# A minibinder for a bacterial universal stress protein

Target, a bacterial universal stress protein: MYKRILVPVDGSSASLNGLDEAVRLAKTGGAALRVLHVVDGIAFVGEHSAFTADAESFRRSGKKMMDDVMSRVRKQPVRADSLIVENLTGRAADSIVKEARKWRADLIVMGTHGRRGFNRFVFGSDAELVVRTAQVPVLLVRGRARSTKAGARRKKKSR

Starting minibinder: QTRRRLVILISSGVFSPKLLRKLRRLIRFFREMAASDSVNSEESRKEMYRLISEFEEEFKKSKKKNGGGDLFVSVSIQ

Predicted structure:
């Protein structure tokens, strides 16, 4: 019986779809959730002008995103906490797999936009690496076709 | 040395109570098999694939009622 579900989130609709399914699983099975956000520390070494200002901006954005996510989760009758980690290796999957081991997660639930192509699914690089290296089952949640509301919002924001 | 993996890709919103029970059973068996290092026995391999088949059949029943969705199960046993 799985009791600890690790749910990586980055604020994308795909990650939130994964979180929604993880909440459903936790309600039914009585499992605890850990909502994990990985802040990419490698971005600070790039071409940004002020590395210390960029670091604070990334931490602040991650904190705000996690606060928004957790306010949504706390409306649900589930045991959940949150964790933000900084990753200096450049691969969020390394932190996800490390936290799953450290926290003794029984299941990782991740959202993906993966599509079926020629009898296989195409994942993002983080999901693919988690799938290849995790020592616990991985549940990938694929979002259904987007609603007209989501399409209209994207059309108004994009050019 | 063995790389035991269980990956399940499923569309959002397709879980029923019965499908969830079969998912829990499949995950439990995989974890027990991984902990005991018995994953390579023919009996354990057969039981894993039987549980996968039961989960897939239950998904098909739910898909008919819910109007769609995808399921993909990949297991690596060495």
């Amino acid at each position: 019986m799985y009791k600890r579900i690790l749910v990586p989130v980055d604020g994308s609709s795909a990650s939130l779809n994964g979180l929604d399914e993880a909440v459903r699983l936790a309600k039914t099975g009585g499992a605890a959730l850990r909502v994990l956000h990985v802040v990419d520390g490698i971005a600070f070494v790039g071409e940004h002008s002020a590395f210390t200002a960029d670091a604070e901006s990334f931490r602040r954005s991650g904190k705000k995103m996690m606060d928004d996510v957790m306010s949504r989760v706390r409306k649900q009758p589930v045991r959940a906490d949150s964790l933000i980690v900084e990753n200096l290796t450049g691969r969020a999957a390394d932190s996800i797999v490390k936290e799953a081991r450290k926290w003794r997660a029984d299941l990782i639930v991740m959202g993906t936009h993966g599509r079926r192509g020629f009898n296989r699914f195409v994942f993002g690089s983080d999901a693919e690496l988690v799938v290849r290296t995790a020592q616990v089952p991985v549940l990938l949640v694929r979002g259904r076709a987007r609603s007209t509301k989501a399409g209209a919002r994207r059309k108004k924001k994009s050019r | 040395q063995t790389r035991r993996r269980l990956v399940i890709l499923i569309s959002s919103g397709v879980f029923s109570p019965k499908l969830l029970r079969k998912l829990r059973r499949l995950i439990r068996f995989f974890r027990e098999m991984a902990a005991s290092d018995s994953v390579n026995s023919e009996e354990s391999r057969k039981e894993m694939y039987r549980l996968i088949s039961e989960f897939e059949e239950e998904f098909k029943k739910s898909k008919k009622k819910n109007g769609g969705g995808d399921l993909f199960v990949s297991v690596s046993i060495q």

The structures and outcomes described here, and all inferences about binding, come from computation rather than measurement.

## The paired strand and its surroundings

The first mutant carries Ile10Met. Ile10, in the binder's first strand, forms backbone hydrogen bonds with the target's Leu140 and Arg142. The substitution is predicted to be severely damaging, and no reliable binding pose emerges. Methionine can make the same backbone bonds, so the contacts do not explain the loss. The starting design remains the parent, the best design so far against which each mutant is judged.

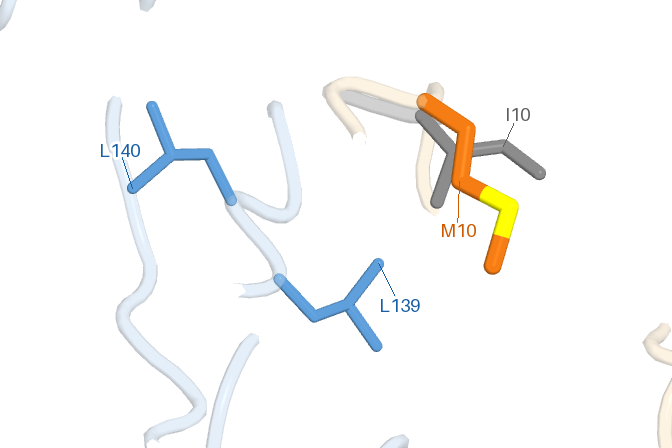
Ile10Met near the target's Leu139 and Leu140, with the old side chain gray, the new one orange and target residues blue. These views use one predicted model apiece and draw its polar contacts as dashes; the text counts only contacts that most of the models share.

Leu9Asn + Phe72Arg alters both binder strands. Leu9 rests against the target's Phe121, Phe123, Leu140 and Arg142, while Phe72 also meets Phe121. The pair is predicted to be very damaging, leaving the binder's placement uncertain. Polar groups probably suit this largely hydrophobic patch poorly, though the two effects cannot be separated.

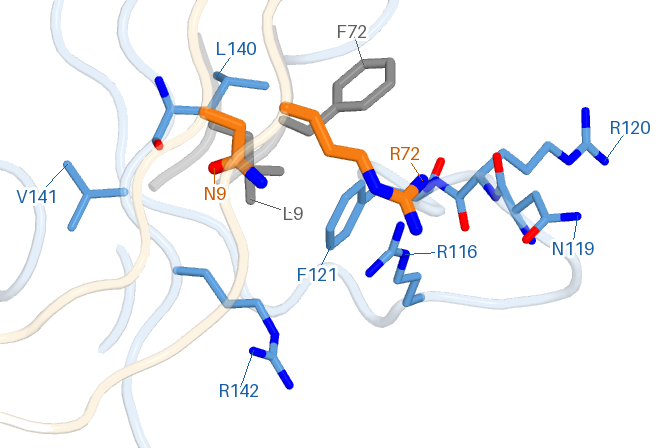
Leu9Asn + Phe72Arg overlaid on the parent's pose, near target residues including Phe121, Leu140 and Arg142.

Ser11Asp changes a residue at the end of the first strand that only grazes the target's Arg142. It is predicted to be advantageous, and the mutant becomes the parent. Asp11 forms a salt bridge with Arg142, and the binder's Arg24 gains contact with the target's Gly29. The likely benefit is a complementary charge beside the backbone pairing.

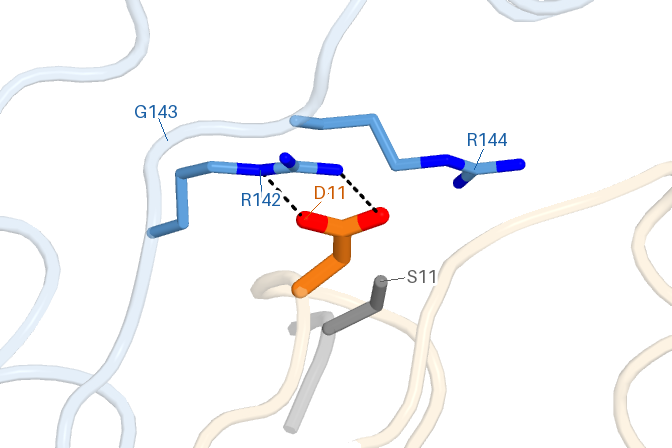
Ser11Asp beside the target's Arg142, Gly143 and Arg144.

In Leu6Ala + Arg28Phe, the strand residue Leu6 covers the target's Pro137 and pairs with the backbone of Val138, whereas Arg28, in the binder's first helix, hardly reaches the target's Met1. The prediction is one of severe damage, with no dependable complex. Alanine may leave Pro137 poorly covered, but the new phenylalanine could also contribute.

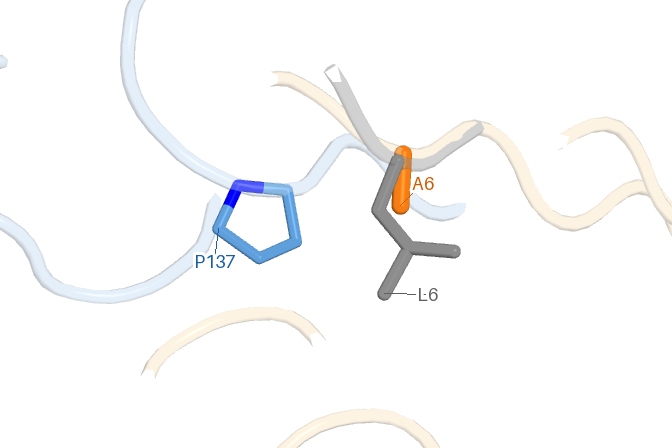
Leu6Ala beside the target's Pro137.

Asp11Tyr + Arg24Glu replaces the salt bridge partner of the target's Arg142, along with a helix residue lying against the target's Tyr2, Thr28 and Gly29. This combination is predicted to be highly damaging. The binder has no well-defined pose, plausibly because of the missing ion pair, the charge reversal on the helix, or both.

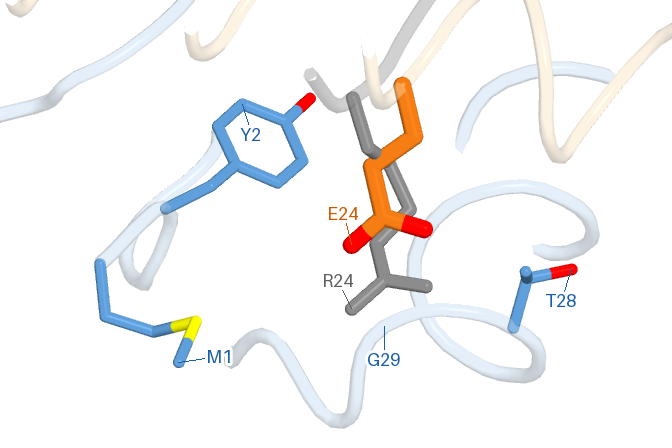
Arg24Glu near the target's Met1, Tyr2, Thr28 and Gly29.

## The hydrophobic patch and the helix edge

Leu9Tyr enlarges a strand residue that, in the current parent, packs against the target's Leu140. It is predicted to be damaging. Tyr9 reaches the target's Phe121, Phe123 and Arg142 as well as Leu140, so wider contact need not mean a better fit. The rigid ring or its hydroxyl may be awkward to accommodate here.

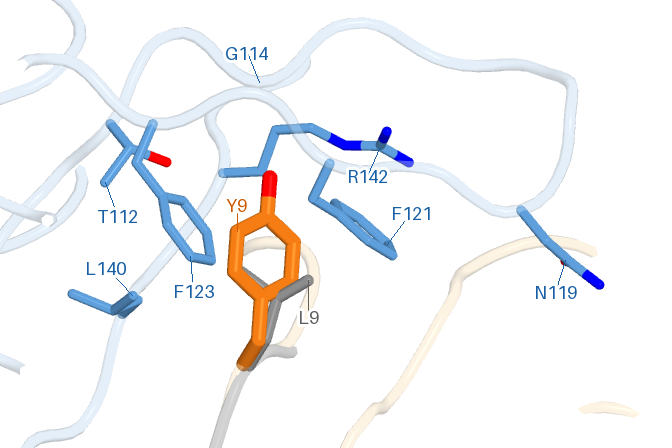
Leu9Tyr among target residues including Phe121, Phe123, Leu140 and Arg142.

Arg28Lys keeps the charge of a helix residue that just brushes the target's Met1. The exchange is predicted to be tolerated, with essentially no change, and the parent keeps arginine. Lys28 settles against Met1 and the binder's Leu9 touches the target's Phe121, while the binder's Arg24 loses the target's Gly29. This peripheral site seems indifferent to which basic residue it holds.

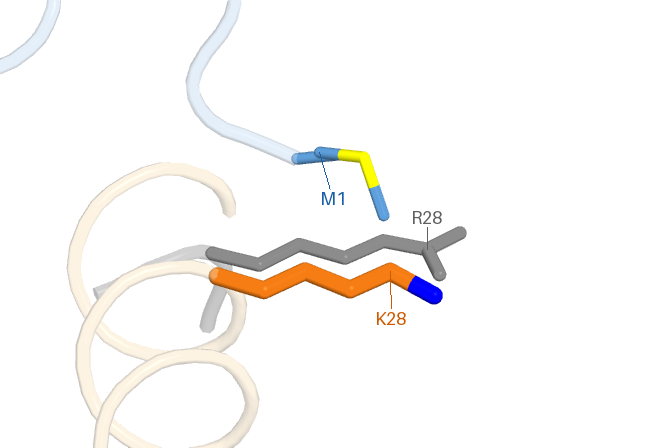
Arg28Lys beside the target's Met1.

Leu6Ile substitutes an isomer for the leucine that covers the target's Pro137 and pairs with Val138. Severe damage is predicted, and the model finds no convincing pose. Since size and hydrophobicity are preserved, shape probably matters: isoleucine branches closer to the backbone and may fit less well over the proline.

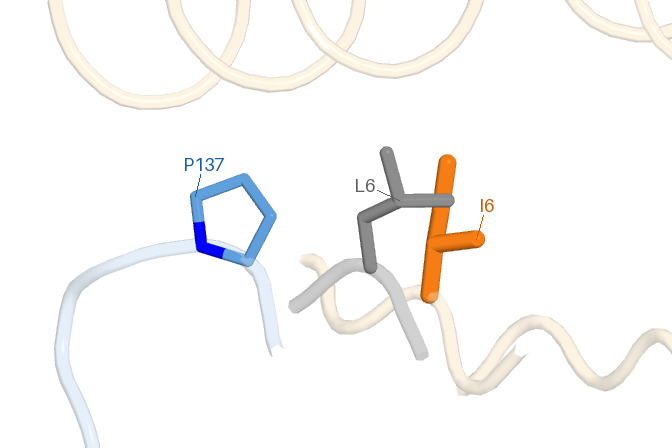
Leu6Ile beside the target's Pro137.

Leu6Asn + Leu9Ala changes the strand leucines that contact the target's Pro137 and Leu140, respectively. Together they are predicted to be very damaging, and the binding mode becomes uncertain. One side chain turns polar and the other shrinks, so either may withdraw hydrophobic support from the strand pairing.

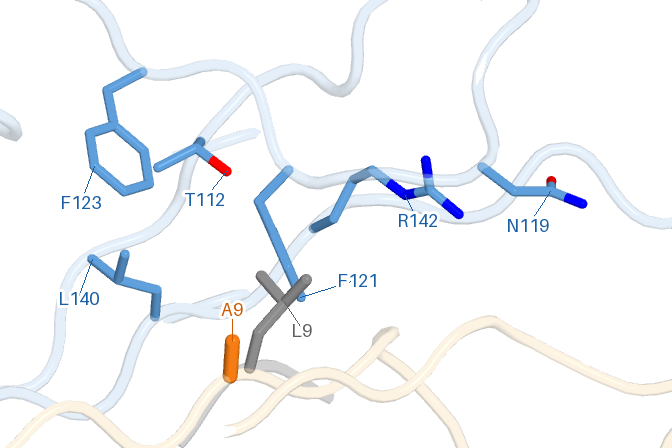
Leu9Ala near target residues including Phe121, Phe123 and Leu140.

The next mutant is Val7Asn + Ile8Met + Leu9Ile + Arg28Ile. Val7 touches the target's Val131, Ile8 meets Leu139 and pairs with Val138 and Leu140, Leu9 rests on Leu140, and Arg28 skims Met1. The set is predicted to be strongly damaging, with no trustworthy pose. Reshaping consecutive strand residues probably disturbs their fit, but no single substitution can be blamed.

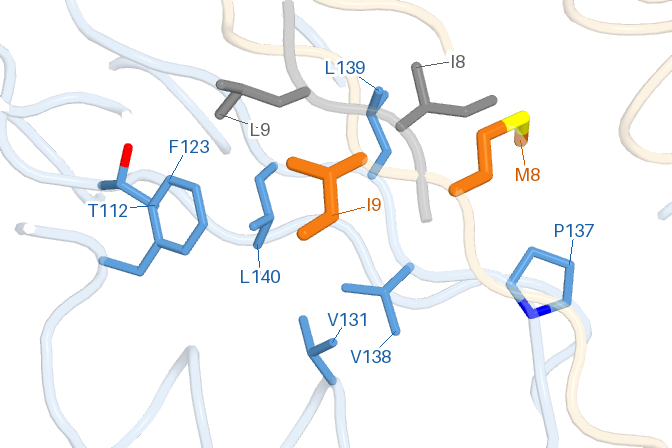
Leu9Ile and Ile8Met overlaid on the parent's pose, near target residues including Phe123, Leu139 and Leu140.

## The strand ends and the helix face

Asp11Pro + Arg31Lys involves two charged binder residues. Asp11 pairs with the target's Arg142, while Arg31, on the helix, packs and forms a salt bridge with the target's Asp106 and hydrogen-bonds to the backbone of Met1. The mutant is predicted to be severely damaging. Pro11 scarcely contacts Arg142, and Lys31 retains only the salt bridge. Weaker polar anchoring at both sites is a reasonable explanation, and proline may also strain the strand.

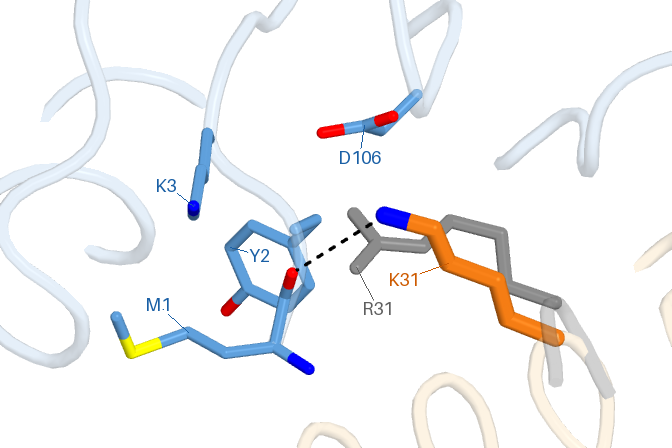
Arg31Lys near the target's Met1, Tyr2, Lys3 and Asp106.

In Arg5Asn + Leu23Phe, the strand residue Arg5 makes only glancing contact with the target's Val131 and Arg132, and the helix residue Leu23 lies on the target's Leu25. The pair is predicted to be advantageous, and both substitutions pass into the new parent. Asn5 hydrogen-bonds to the backbone of the target's Ala134 and Val136 and packs against Val136, while Phe23 spans the target's Leu25, Leu107 and Leu139. The binder's Ile10 gains the target's Leu139 and Val141, Ile27 trades Leu107 for Pro137, and Arg24 loses Gly29. A short amide may secure the strand's beginning while the ring fills a hydrophobic hollow, although their shares are unknown.

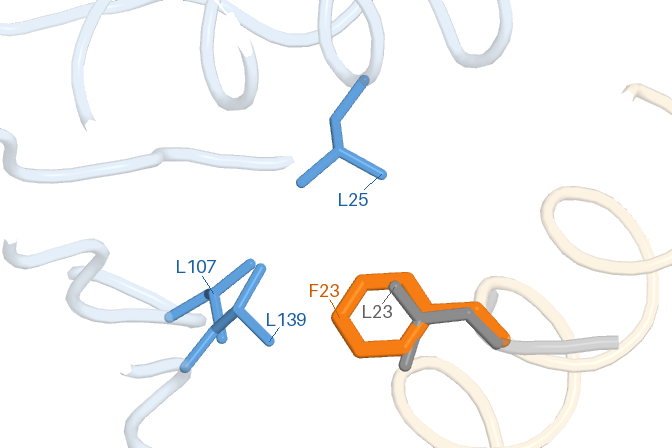
Leu23Phe beside the target's Leu25, Leu107 and Leu139.

Asp11Ala removes the carboxylate that pairs with the target's Arg142 and now also lies against Arg144. On its own, it is predicted to be highly damaging, and no reliable pose remains. This supports the inference, consistent with the serine, tyrosine and proline versions, that negative charge matters beside these arginines.

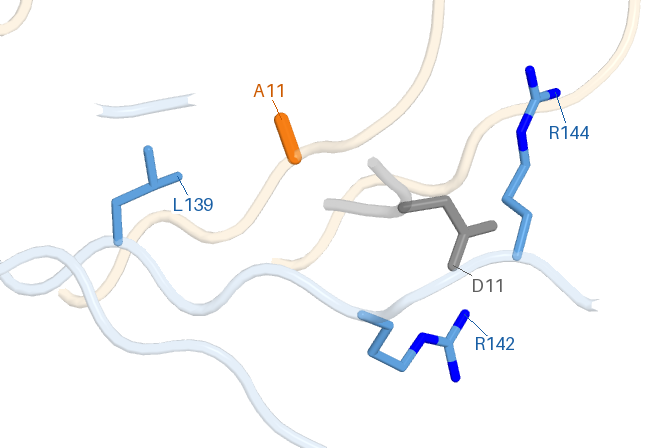
Asp11Ala overlaid on the parent's pose, near the target's Leu139, Arg142 and Arg144.

Val7Leu + Phe15Leu alters a strand residue touching the target's Val131 and a loop residue that rests on the target's Leu139 and makes a backbone hydrogen bond to the target's Arg24. The predicted effect is very damaging. Leu7 adds contact with the target's Leu140, and Leu15 keeps its hydrogen bond but moves from Leu139 to the target's Glu21. The binder's Asn5 also loses its bond to Ala134. The longer Leu7 may displace the strand, or the loop may miss its aromatic ring.

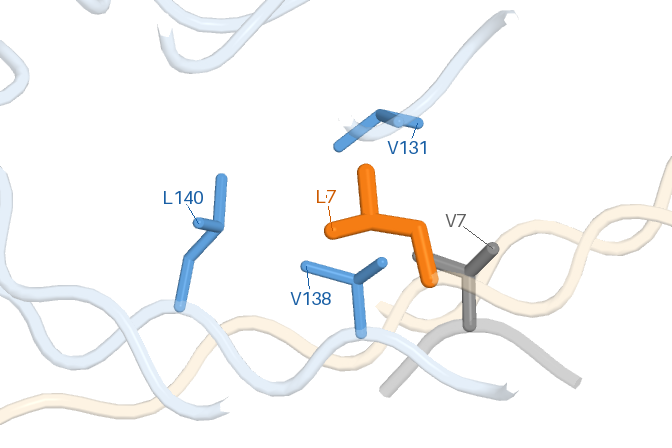
Val7Leu near the target's Val131, Val138 and Leu140.

## The central strand and its flanking contacts

Ile10Met + Arg28Ser + Gly68Lys + Phe72Tyr spreads across the binder. Ile10 packs against the target's Glu21, Leu139 and Val141 and pairs with Leu140 and Arg142. The loop residue Gly68 grazes the target's Arg144, while Arg28 and Phe72 have no consistent partners. The combination is predicted to be advantageous and is carried forward whole. Met10 keeps all of isoleucine's contacts except Val141. Ser28 hydrogen-bonds to the target's Lys3, Tyr72 lies against Phe121, and Lys68 comes just within reach of Ser147. These flanking contacts may supply the gain, but none is tested alone. Ile10Met was predicted to be severely damaging in the starting design, so its effect apparently depends on the surrounding sequence.

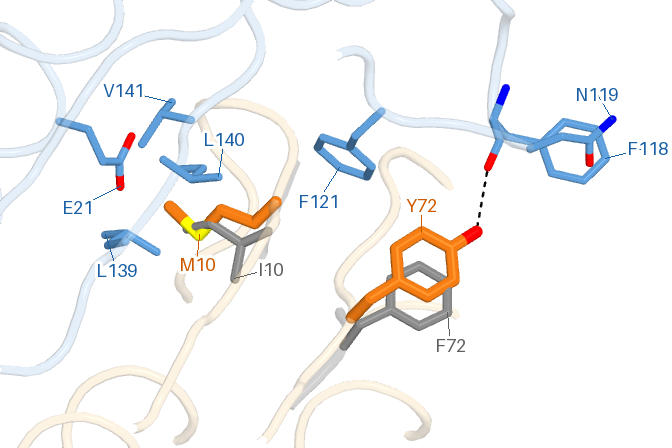
Ile10Met and Phe72Tyr near target residues including Glu21, Phe121 and Leu139.

Leu9Val + Ile27Tyr changes the leucine now contacting the target's Phe121, Phe123 and Leu140, and a helix residue resting on Pro137. Heavy damage is predicted. Val9 no longer reaches Phe121, while Tyr27 adds the target's Met1, Tyr2 and Leu107 and a hydrogen bond to the backbone of Asp106. Other contacts appear, but the binder's Asn5, Met10 and Arg31 lose their packing against the target's Val136, Glu21 and Asp106, respectively. Valine may be too short, or tyrosine bulky enough to shift the interface.

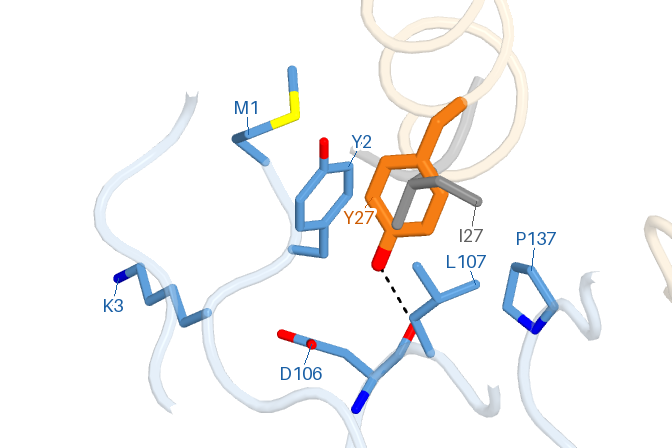
Ile27Tyr among target residues including Tyr2, Asp106, Leu107 and Pro137.

Leu6Pro + Ile8Leu + Leu9Val + Asp70Ser affects both strands. Leu6 and Ile8 pair with the target's backbone and cover its Pro137 and Leu139, Leu9 occupies the patch around Phe121, and Asp70 forms a salt bridge with Arg142. This mutant is predicted to be severely damaging and has no settled pose, so the parent stands. Proline lacks the amide hydrogen used in strand pairing, which may compound altered packing and a lost charge.

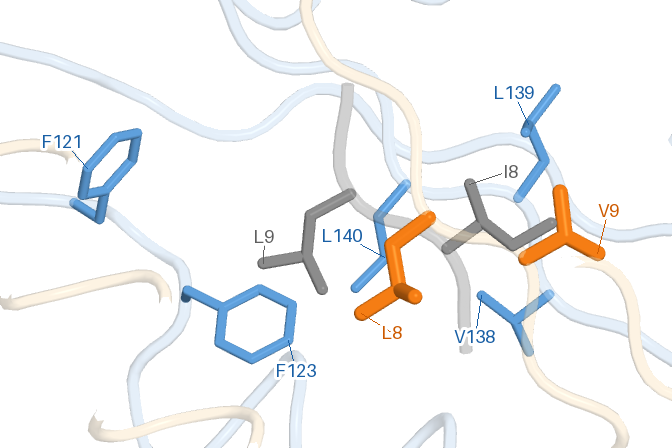
Ile8Leu and Leu9Val near target residues including Phe121, Phe123, Leu139 and Leu140.

## The whole interface

The best design carries Arg5Asn + Ile10Met + Ser11Asp + Leu23Phe + Arg28Ser + Gly68Lys + Phe72Tyr. It is predicted to be far better than the starting design, with a confidently modelled interface.

Final minibinder: QTRRNLVILMDSGVFSPKLLRKFRRLISFFREMAASDSVNSEESRKEMYRLISEFEEEFKKSKKKNGKGDLYVSVSIQ

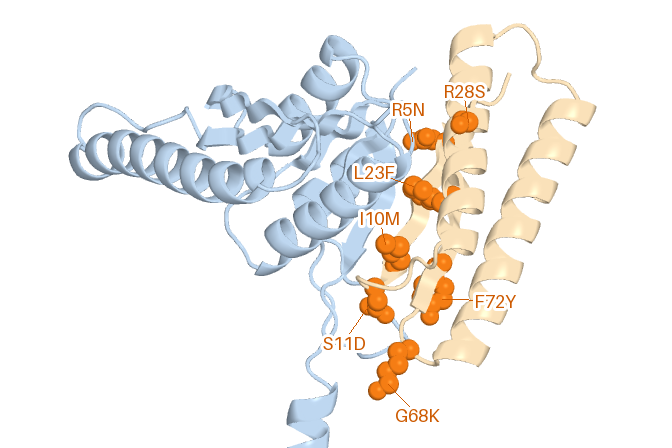
The final complex, with the target pale blue, the binder pale orange and side chains that differ from the start shown as orange spheres.

The predictions favor a binder strand paired with the target's backbone from Val138 to Arg142 and supported by closely fitted hydrophobic side chains. Leucine is preferred at binder position 6, over the target's Pro137, and at position 9, against Phe121, Phe123 and Leu140. Val7 and Ile8 are best retained, although they were varied only in combinations. Position 10 can hold isoleucine or, in a suitable background, methionine.

Around this strand, the models favor acidic residues facing the target's Arg142, most clearly the binder's Asp11, with Asp70 alongside. The best design also offers a short amide at position 5 to the target's Ala134 and Val136, aromatic rings at positions 15 and 23 to its Leu25 region and at 72 to its Phe121, and Arg31 to its Asp106. Evidence for these comes from combined substitutions. Position 28 appears more permissive.

The predictions argue against removing the charge at position 11, placing proline or polar residues in the strand's hydrophobic middle, and adding bulk merely to gain contacts. At position 6, even an isomer of leucine is disfavored.